# Editing an antibody against a HicB-like antitoxin

The target is a protein from Thermoproteota containing a HicB-like antitoxin domain. Its site combines a face of strands and loops with a neighbouring helical surface.

Target sequence: MNERVREFSVVILEDESGGYIAVVPELPGCHTQGDSLDEVIKNVREAIELYLESLSEEEKKELLSRRVVGLQRVKAVA

Starting antibody Fv: VH: QVQLQQWGAGLLKPSETLSLTCGVYGESLSGNYWSWVRQPPGKRLEWIGEILYIGLTDYHPSLKSRVTISLDMSKNQFSLNLTSVTAADTAVYFCARIDLSKGNSFDPWGQGTLVTVSS VL: DIQMTQSPSFVSASVGDRVTITCRASQGIRNYLAWYQQKPGKAPKLVIYANKPGDSGVPSRFSGSGSGTEFTLTISSLQPEDFATYYCQHSIRYSSFGQGTKLEIK

Folding the sequences together gives this model.
């Protein structure tokens, strides 16, 4: 398996203007926006790649040693 | 138009906590990142950290152990606390909105607060 | 970390001159680059982001160009209000600024 390709979790939020904000929990401070889901996914892929390029090898080892396995919606009494 | 206004004490002694507040007018905190940036005398701007309106924070690694950025949604304000200050923390402190639609650039900015840490 | 280096550090120019300021990033940042103008005692003001004007109030004499690692801010015909310090900024990780270029009247 090629270790140079890795999946990252992306949390997508709707902004007030009806567009989208993408946040990458595994990469602190990595965020972008887009006017459509397709656009925000394209933009966040670019942001992730640039972010990873800025990391030292030590930082990559630390950040890439763990993974977000999923997001779960949970019902609770409010 | 969106305006940011900031306030807080500008003269501190070493080991005290810097505390600044930024009020946001003409727009809700919702939907944006909010940031603090500082500028030591005669030096470049230095990003301190940011907070997303839902409470997610990120801080510059050199400051992370001493800095807290918080929201107050009911007052439409966000704040900066920097603990254990030294003379190296003397700077003009700015709050700013991070405009995600403009490539995460900073627009607008608050008016700035000079913070001096005495010896 | 991404290092931002501006040149020149200092420009002495006259009203009406064309001025070009450069910013170099230590890695590719595509077009995630902004330029700010700051006057003494004032907050920075966004002038250019991704080679576009920051808002409709930015005079057309300001333009940005570049991609990847090398970027320029050009002021085509200096006006008295343009004498200030200019900073470039990337927003990839731990947003950071160049050291500034001070533009003074000759």
């Amino acid at each position: 398996m090629n270790e140079r390709v890795r999946e990252f979790s992306v949390v997508i939020l709707e902004d007030e203007s009806g567009g989208y904000i993408a946040v990458v929990p595994e990469l602190p401070g990595c965020h972008t926006q887009g006017d459509s889901l397709d656009e925000v996914i394209k933009n966040v892929r670019e942001a992730i790649e640039l972010y990873l390029e800025s990391l030292s090898e030590e930082e990559k080892k630390e950040l890439l040693s763990r993974r977000v396995v999923g997001l779960q919606r949970v019902k609770a009494v409010a | 138009q969106v305006q940011l206004q900031q306030w807080g004490a500008g003269l501190l002694k070493p080991s005290e906590t810097l505390s600044l507040t930024c009020g946001v007018y003409g727009e809700s905190l919702s939907g944006n990142y909010w940031s603090w940036v500082r500028q030591p005398p005669g030096k470049r701007l230095e990003w301190i950290g940011e907070i997303l309106y839902i409470g997610l924070t990120d801080y510059h690694p050199s400051l992370k152990s001493r800095v807290t950025i918080s929201l107050d949604m009911s007052k439409n304000q966000f704040s900066l606390n920097l603990t254990s200050v030294t003379a190296a923390d003397t700077a003009v402190y700015f709050c700013a909105r991070i405009d995600l639609s403009k490539g995460n650039s900073f627009d607008p900015w608050g008016q700035g607060t000079l913070v001096t840490v005495s010896s | 970390d991404i290092q931002m280096t501006q040149s020149p550090s200092f420009v002495s120019a006259s009203v009406g001159d064309r001025v070009t300021i450069t910013c170099r990033a230590s890695q590719g940042i595509r077009n995630y680059l902004a330029w700010y103008q700051q006057k003494p005692g004032k907050a920075p003001k966004l002038v250019i982001y991704a080679n576009k004007p920051g808002d409709s109030g930015v005079p057309s004499r300001f333009s940005g160009s570049g991609s990847g690692t090398e970027f320029t801010l050009t002021i085509s015909s200096l006006q008295p209000e343009d004498f200030a310090t200019y900073y470039c900024q990337h927003s990839i990780r731990y947003s950071s600024f160049g050291q500034g270029t001070k533009l003074e009247i000759k």

Numbering runs sequentially along each chain. Antibody residues carry HC (heavy chain) or LC (light chain), and unprefixed residues are the target's. At the start, HC loops meet Leu13, Ile21 and His31 on the strands, while LC loops meet Glu46, Leu50 and Ser54 on the helical side.

All structures and effects on binding come from computation, not measurement. Each design is compared with the template, the best design so far.

## HC Y33D and HC Y53G

What happens to binding when HC Y33D and HC Y53G are introduced? Predicted binding falls sharply, and the template stands. HC Tyr33 rests against His31, and HC Tyr53 grazes Leu13 and Glu14. The edited antibody has no reliable placement, perhaps because losing both rings strips away too much contact surface.

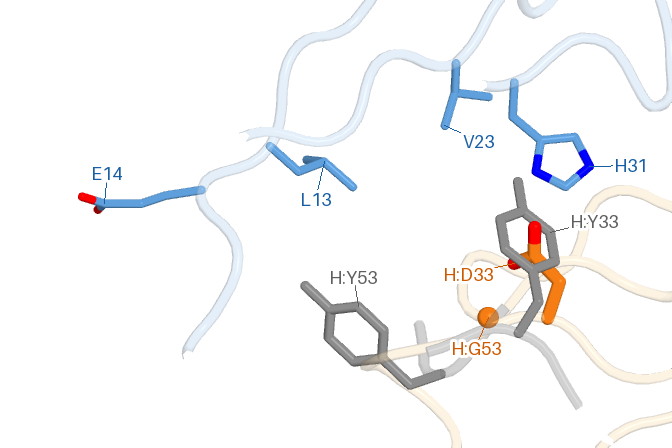
HC Y33D and HC Y53G beside Leu13, Glu14, Val23 and His31, with old side chains gray, new ones orange and target residues blue. Dashes in these pictures mark polar contacts in a single prediction; some don't hold up in repeat predictions, and the text doesn't count them.

## HC Y33S and HC L100M

How do HC Y33S and HC L100M affect affinity? Predicted affinity increases, and this design becomes the template. HC Ser33 only brushes His31, where tyrosine packed. HC Met100, in CDR-H3, keeps leucine's contacts with Ile21 and His31 but not Gln33. HC Leu52 gains Val23, while HC Asn104 packs less against His31. A small residue beside a flexible one may relieve crowding, though neither edit is tested alone.

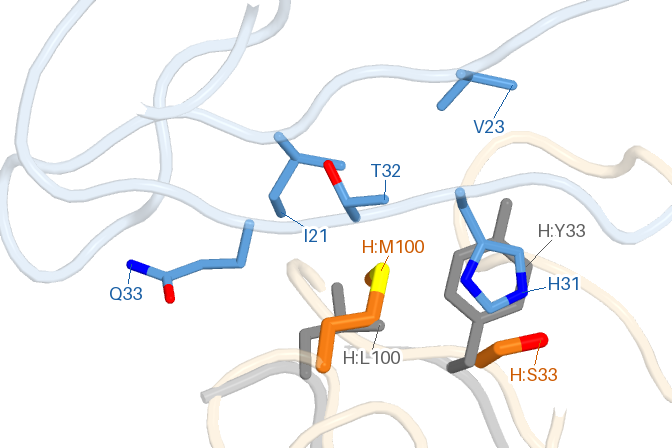
HC Y33S and HC L100M with Ile21, Val23, His31, Thr32 and Gln33.

## HC S33F and LC Y32R

Do HC S33F and LC Y32R compromise recognition? Yes, modelled recognition weakens, so neither is kept. HC Phe33 reaches Val23 and His31, but HC Leu52 loses Val23 and HC Tyr53 loses Leu13. In CDR-L1, LC Arg32 replaces tyrosine's hydrogen bond to Glu46 with a salt bridge and bonds to the Asn43 backbone. That pairing looks favorable, so the cost may lie in the ring displacing its neighbours.

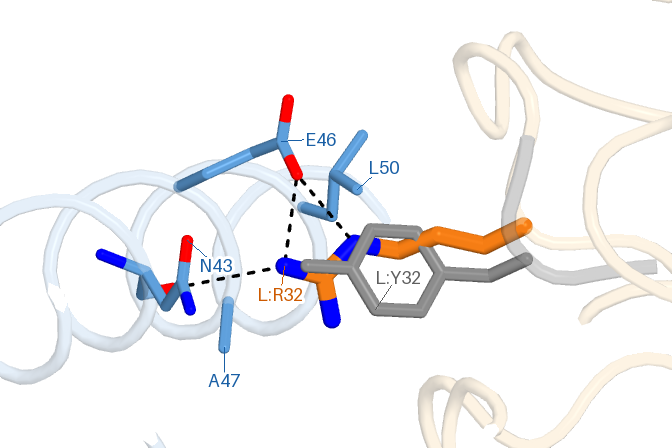
LC Y32R with Asn43, Glu46, Ala47 and Leu50.

## HC I54V and HC S101N

What becomes of binding with HC I54V and HC S101N? It is predicted to decrease, and the template stays. Shortening HC Ile54 to valine in CDR-H2 leaves Leu13 scarcely touched. HC Asn101 lies closer against Gln33 than serine does, but this apparently cannot offset the lost hydrophobic contact.

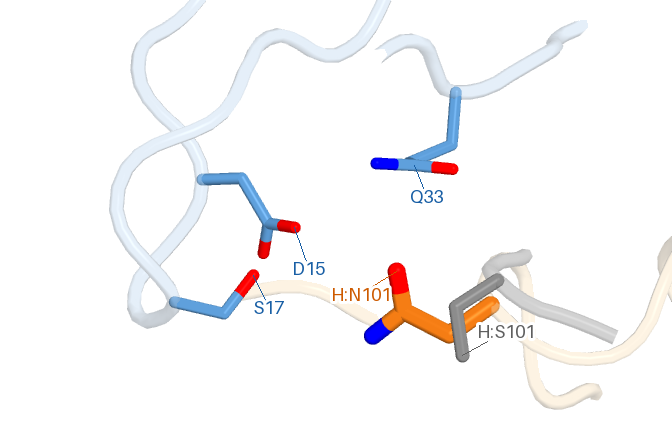
HC S101N with Asp15, Ser17 and Gln33.

## HC L56F and LC Y32R

What is the effect of HC L56F and LC Y32R on affinity? Computed affinity rises, and both edits enter the template. HC Leu56 only skims Val23, whereas phenylalanine covers Val23 and Pro25, a nonpolar patch suited to a flat ring. LC Arg32 trades tyrosine's Leu50 contact for Ala47, and again engages Glu46 and the Asn43 backbone. LC Asp1 regains a backbone hydrogen bond with Ser54.

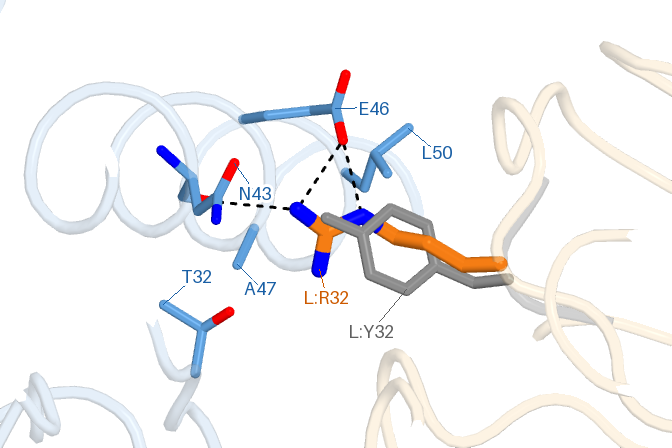
LC Y32R with Thr32, Asn43, Glu46, Ala47 and Leu50.

## LC N31K and LC R32Y

Is recognition compromised by LC N31K and LC R32Y? No, predicted recognition is about the same, and the template is retained. LC position 31 makes no lasting contact with either side chain. LC Tyr32 gives up the salt bridge and the Asn43 bond, but hydrogen-bonds to Glu46 and recovers Leu50. Tyrosine and arginine thus seem comparable here, suggesting that HC Phe56 supplies much of the preceding gain.

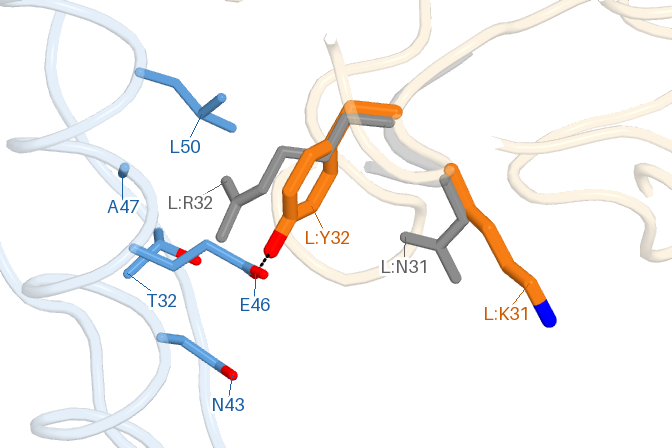
LC N31K and LC R32Y with Thr32, Asn43, Glu46, Ala47 and Leu50.

## HC E50Y and LC R93I

What happens to binding with HC E50Y and LC R93I? Modelled binding drops steeply, and both are discarded. HC Glu50 hydrogen-bonds to His31, while LC Arg93 in CDR-L3 lies along Tyr51 and Leu55 and pairs with Glu59. No dependable complex emerges after the edits. Each removes a charged partner, so either could be responsible.

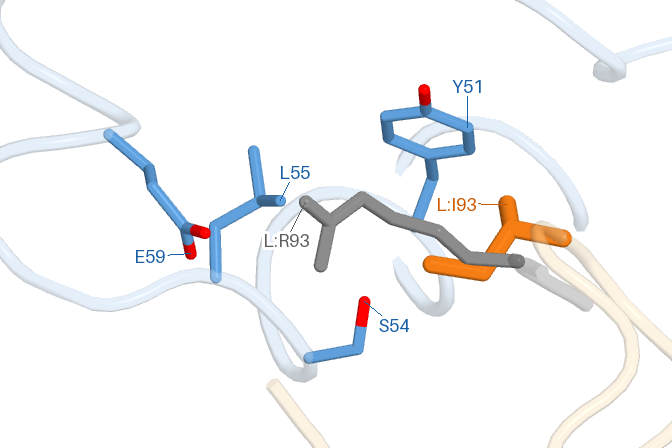
LC R93I with Tyr51, Ser54, Leu55 and Glu59.

## HC S33F and HC N104Y

How does affinity respond to HC S33F and HC N104Y? Predicted affinity is far lower, so the template holds. HC Asn104 hydrogen-bonds to both the backbone and side chain of His31, with HC Ser33 close by. The new arrangement cannot be placed with confidence. Two rings probably crowd a spot that suits a compact amide.

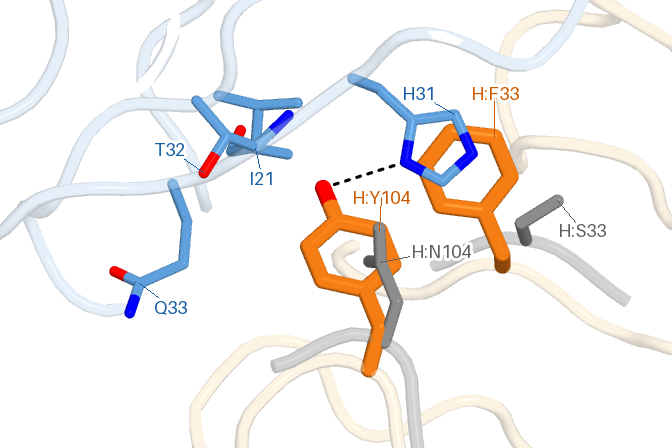
HC S33F and HC N104Y with Ile21, His31, Thr32 and Gln33.

## HC G31Y and HC L52F

Do HC G31Y and HC L52F impair recognition? Yes, computed recognition declines, and neither carries forward. HC Gly31 hardly meets Ile21, whereas tyrosine spreads over Asp15, Glu16 and Ile21. HC Phe52 adds Leu13 and Ile21 to leucine's Val23 contact, but HC Ile54 loses Leu13. The added bulk may displace packing that already fits.

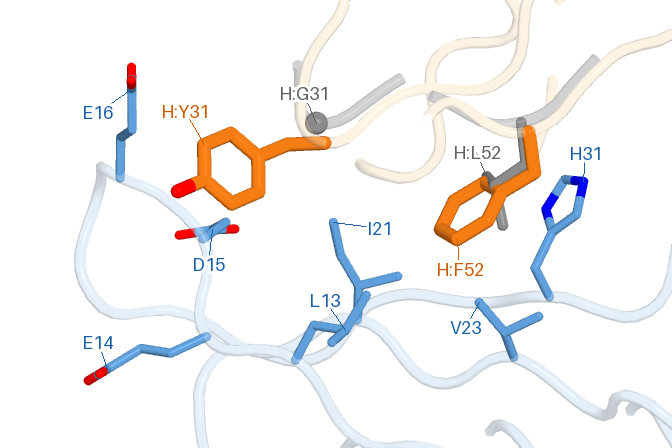
HC G31Y and HC L52F with Leu13, Asp15, Glu16, Ile21 and Val23.

## HC F56S and HC D58E

What do HC F56S and HC D58E do to binding? Expected binding decreases greatly, leaving the template unchanged. HC Ser56 leaves Val23 and Pro25 uncovered. HC Glu58 keeps aspartate's contact with Pro28 but loses Gly29, and HC Asn104 drops its bond to the His31 side chain. Losing the ring is a plausible cause, though the longer acid may also fit this loop poorly.

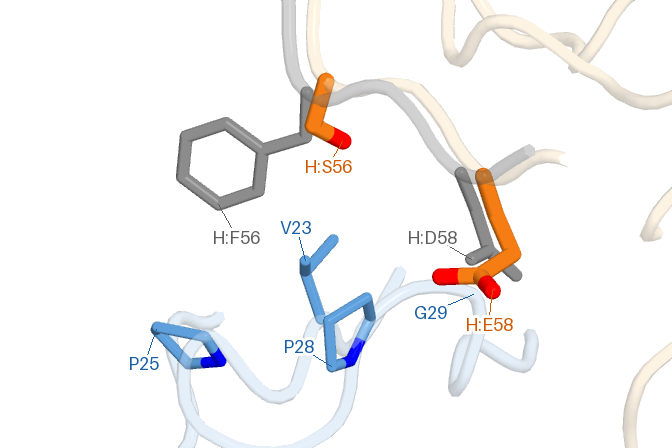
HC F56S and HC D58E with Val23, Pro25, Pro28 and Gly29.

## HC L52F and LC G28Y

How do HC L52F and LC G28Y change affinity? Modelled affinity decreases, and the design is dropped. HC Phe52 extends beyond Val23 to Leu13, Ile21 and His31, and LC Tyr28 settles on Leu50, which glycine only grazes. Meanwhile LC Arg30 loses Leu50 and LC Arg32 loses its Asn43 bond. The new rings seem to gain contact at the expense of existing interactions.

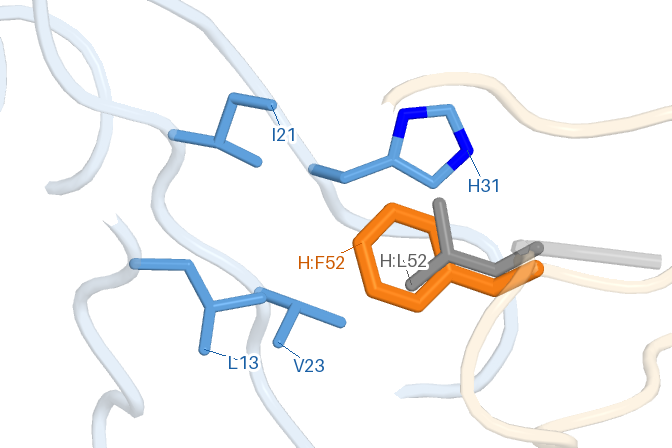
HC L52F with Leu13, Ile21, Val23 and His31.

## HC Y53K and LC R32Q

Does recognition suffer with HC Y53K and LC R32Q? Yes, it is predicted to suffer badly, and the template remains. In the template, HC Tyr53 leans on Leu13 and LC Arg32 pairs with Glu46. The edited complex is too uncertain to read. Lysine is probably a poor partner for leucine, and glutamine cannot form a salt bridge.

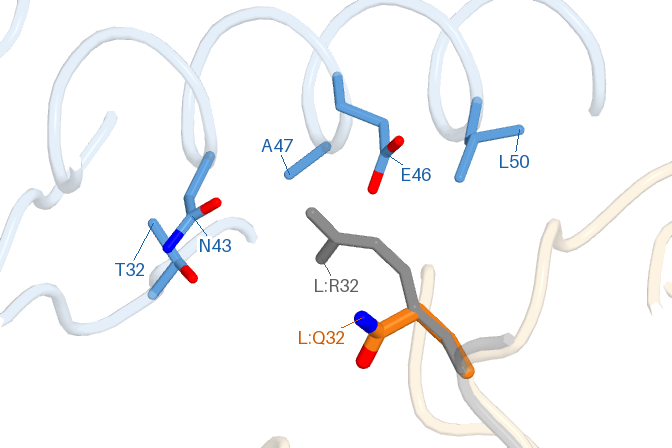
LC R32Q, laid onto the template's pose, with Thr32, Asn43, Glu46, Ala47 and Leu50.

## HC G31P and HC D58F

What happens to binding after HC G31P and HC D58F? Computed binding weakens, so both are set aside. HC Pro31 makes fuller contact with Ile21 and adds Asp15, while HC Phe58 meets Pro28 and Gly29 as aspartate does. Farther away, LC Arg30 gains a salt bridge to Glu49, but LC Gln27 loses its bonds to the Leu50 and Ser54 backbone. A shift of the whole antibody could explain this.

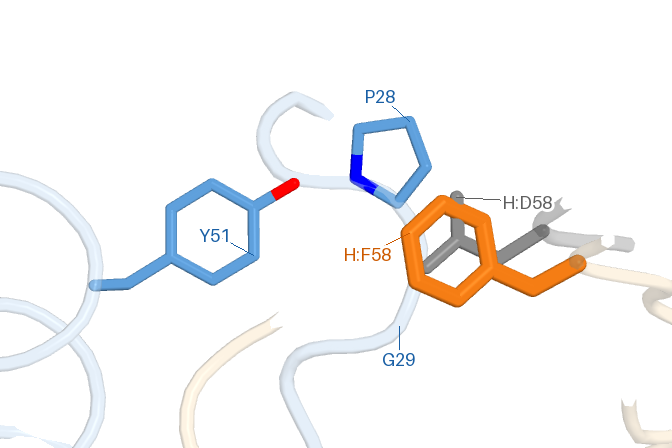
HC D58F with Pro28, Gly29 and Tyr51.

## HC S33L and LC R32Q

What effect do HC S33L and LC R32Q have on affinity? Predicted affinity falls a long way, and neither is adopted. HC Leu33 presses closer to His31 than serine, while HC Leu52 loses Val23 and HC Phe56 loses Pro25. LC Gln32 merely brushes Glu46 and Leu50, without the bond to Glu46 that arginine or tyrosine offers. Both halves of the interface appear to loosen.

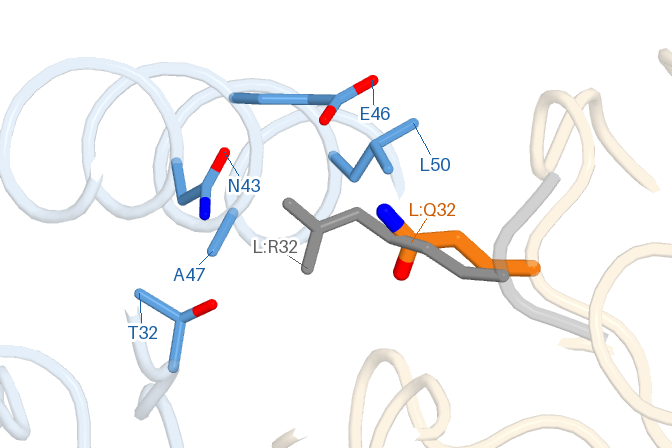
LC R32Q with Thr32, Asn43, Glu46, Ala47 and Leu50.

## HC N104L and LC G28F

Do HC N104L and LC G28F compromise recognition? Yes, modelled recognition is much poorer, and the template stays. HC Leu104 touches His31, but despite being close to asparagine in size, its side chain cannot hydrogen-bond. LC Phe28 reaches Leu50, while HC Phe56 slips off Pro25 and LC Asp1 loses its Ser54 bond. The missing bonds to His31 probably matter, although the added ring may contribute.

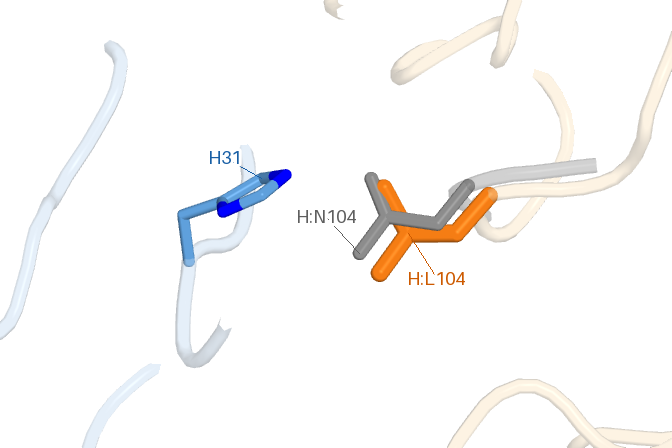
HC N104L with His31.

## HC L52N and LC R30K

How does binding fare with HC L52N and LC R30K? It is predicted to decrease markedly, and both are rejected. HC Leu52 sits against Val23, while LC Arg30 contacts Leu50 and pairs with Glu46. No trustworthy structure results from the edits. Since lysine preserves the charge, placing polar asparagine against Val23 is the likelier problem.

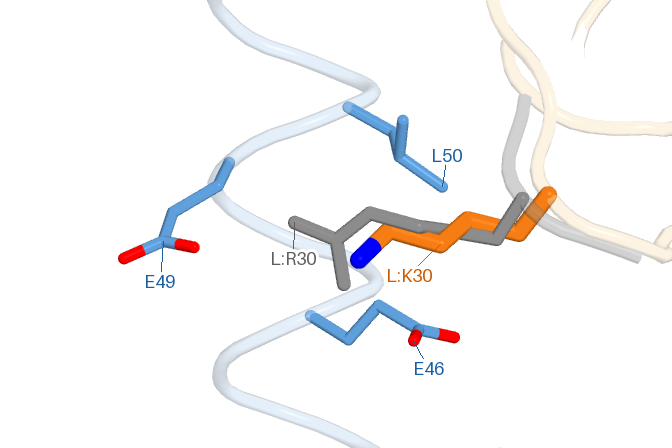
LC R30K with Glu46, Glu49 and Leu50.

## HC F56L and HC S101I

How is affinity affected by HC F56L and HC S101I? Computed affinity goes down, and the template is kept. Returning to HC Leu56 gives up Pro25 and most contact with Val23. HC Ile101 fits closer to Gln33 than serine, with no net benefit. This supports the inference that the nonpolar patch prefers a ring.

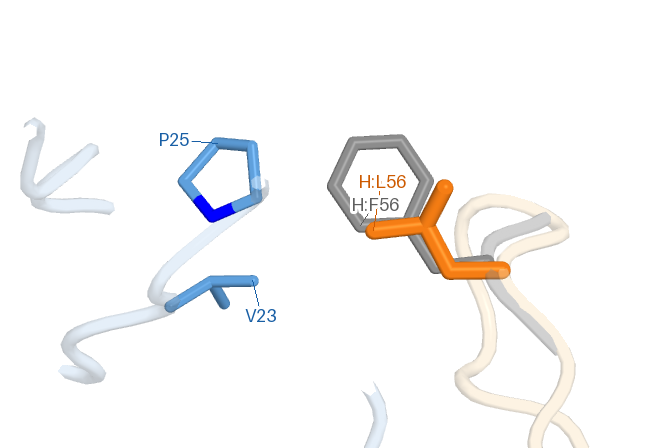
HC F56L with Val23 and Pro25.

## HC D58N and LC R30S

Do HC D58N and LC R30S harm recognition? No, predicted recognition improves, and this design becomes the template. HC Asn58 keeps aspartate's contacts with Pro28 and Gly29 without the charge, which may suit this acidic target. LC Ser30 gives up arginine's packing and salt bridge but hydrogen-bonds to Glu46, which LC Arg32 still pairs with. HC Leu52 gains His31, and LC Asp1 no longer sits near the like-charged Glu59. The two edits' shares cannot be separated.

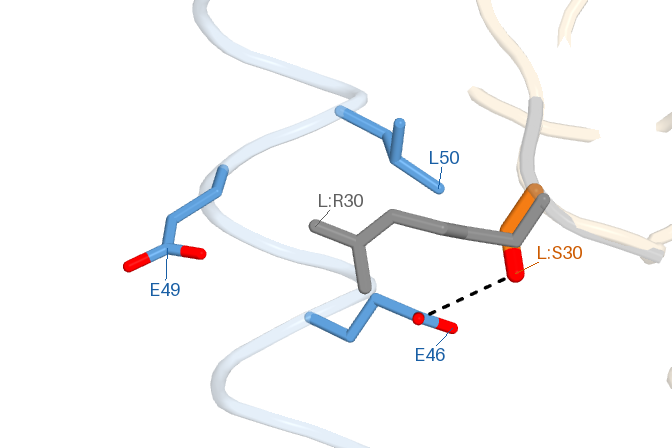
LC R30S with Glu46, Glu49 and Leu50.

## What does this target want from a binder?

The best design carries HC Y33S, HC L56F, HC D58N, HC L100M, LC R30S and LC Y32R. It is predicted to bind far better than the start, with a confidently modelled interface.

Best design: VH: QVQLQQWGAGLLKPSETLSLTCGVYGESLSGNSWSWVRQPPGKRLEWIGEILYIGFTNYHPSLKSRVTISLDMSKNQFSLNLTSVTAADTAVYFCARIDMSKGNSFDPWGQGTLVTVSS VL: DIQMTQSPSFVSASVGDRVTITCRASQGISNRLAWYQQKPGKAPKLVIYANKPGDSGVPSRFSGSGSGTEFTLTISSLQPEDFATYYCQHSIRYSSFGQGTKLEIK

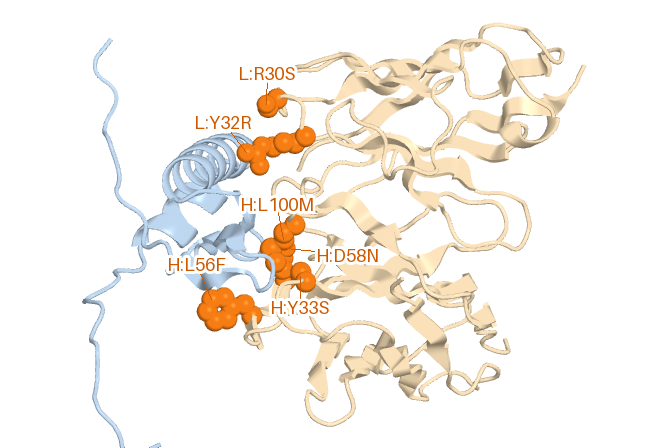
The whole complex, with the target pale blue, the antibody pale orange and side chains that differ from the start as orange spheres.

Because the edits come in pairs, each preference is an inference. Around His31, the predictions favor hydrogen bonding from HC Glu50 and HC Asn104, with small, neutral HC Ser33 and flexible HC Met100 alongside. The nonpolar surface of Leu13, Val23 and Pro25 suits HC Leu52, HC Tyr53, HC Ile54 and HC Phe56. Compact, uncharged HC Asn58 fits the Pro28 and Gly29 loop.

On the helical side, the predictions favor arginine or tyrosine at LC position 32 to engage Glu46, and serine suffices at LC position 30. The best design also keeps LC Gln27 bonded to the helix backbone, LC Ile92 against Leu50 and LC Arg93 paired with Glu59.

The predictions disfavor crowding His31, removing its hydrogen-bond partners, and shrinking the hydrophobic CDR-H2 side chains or making them polar. Designs with added bulk at HC positions 31, 52 and 101 or LC position 28 also fare worse, even though those residues touch more of the target.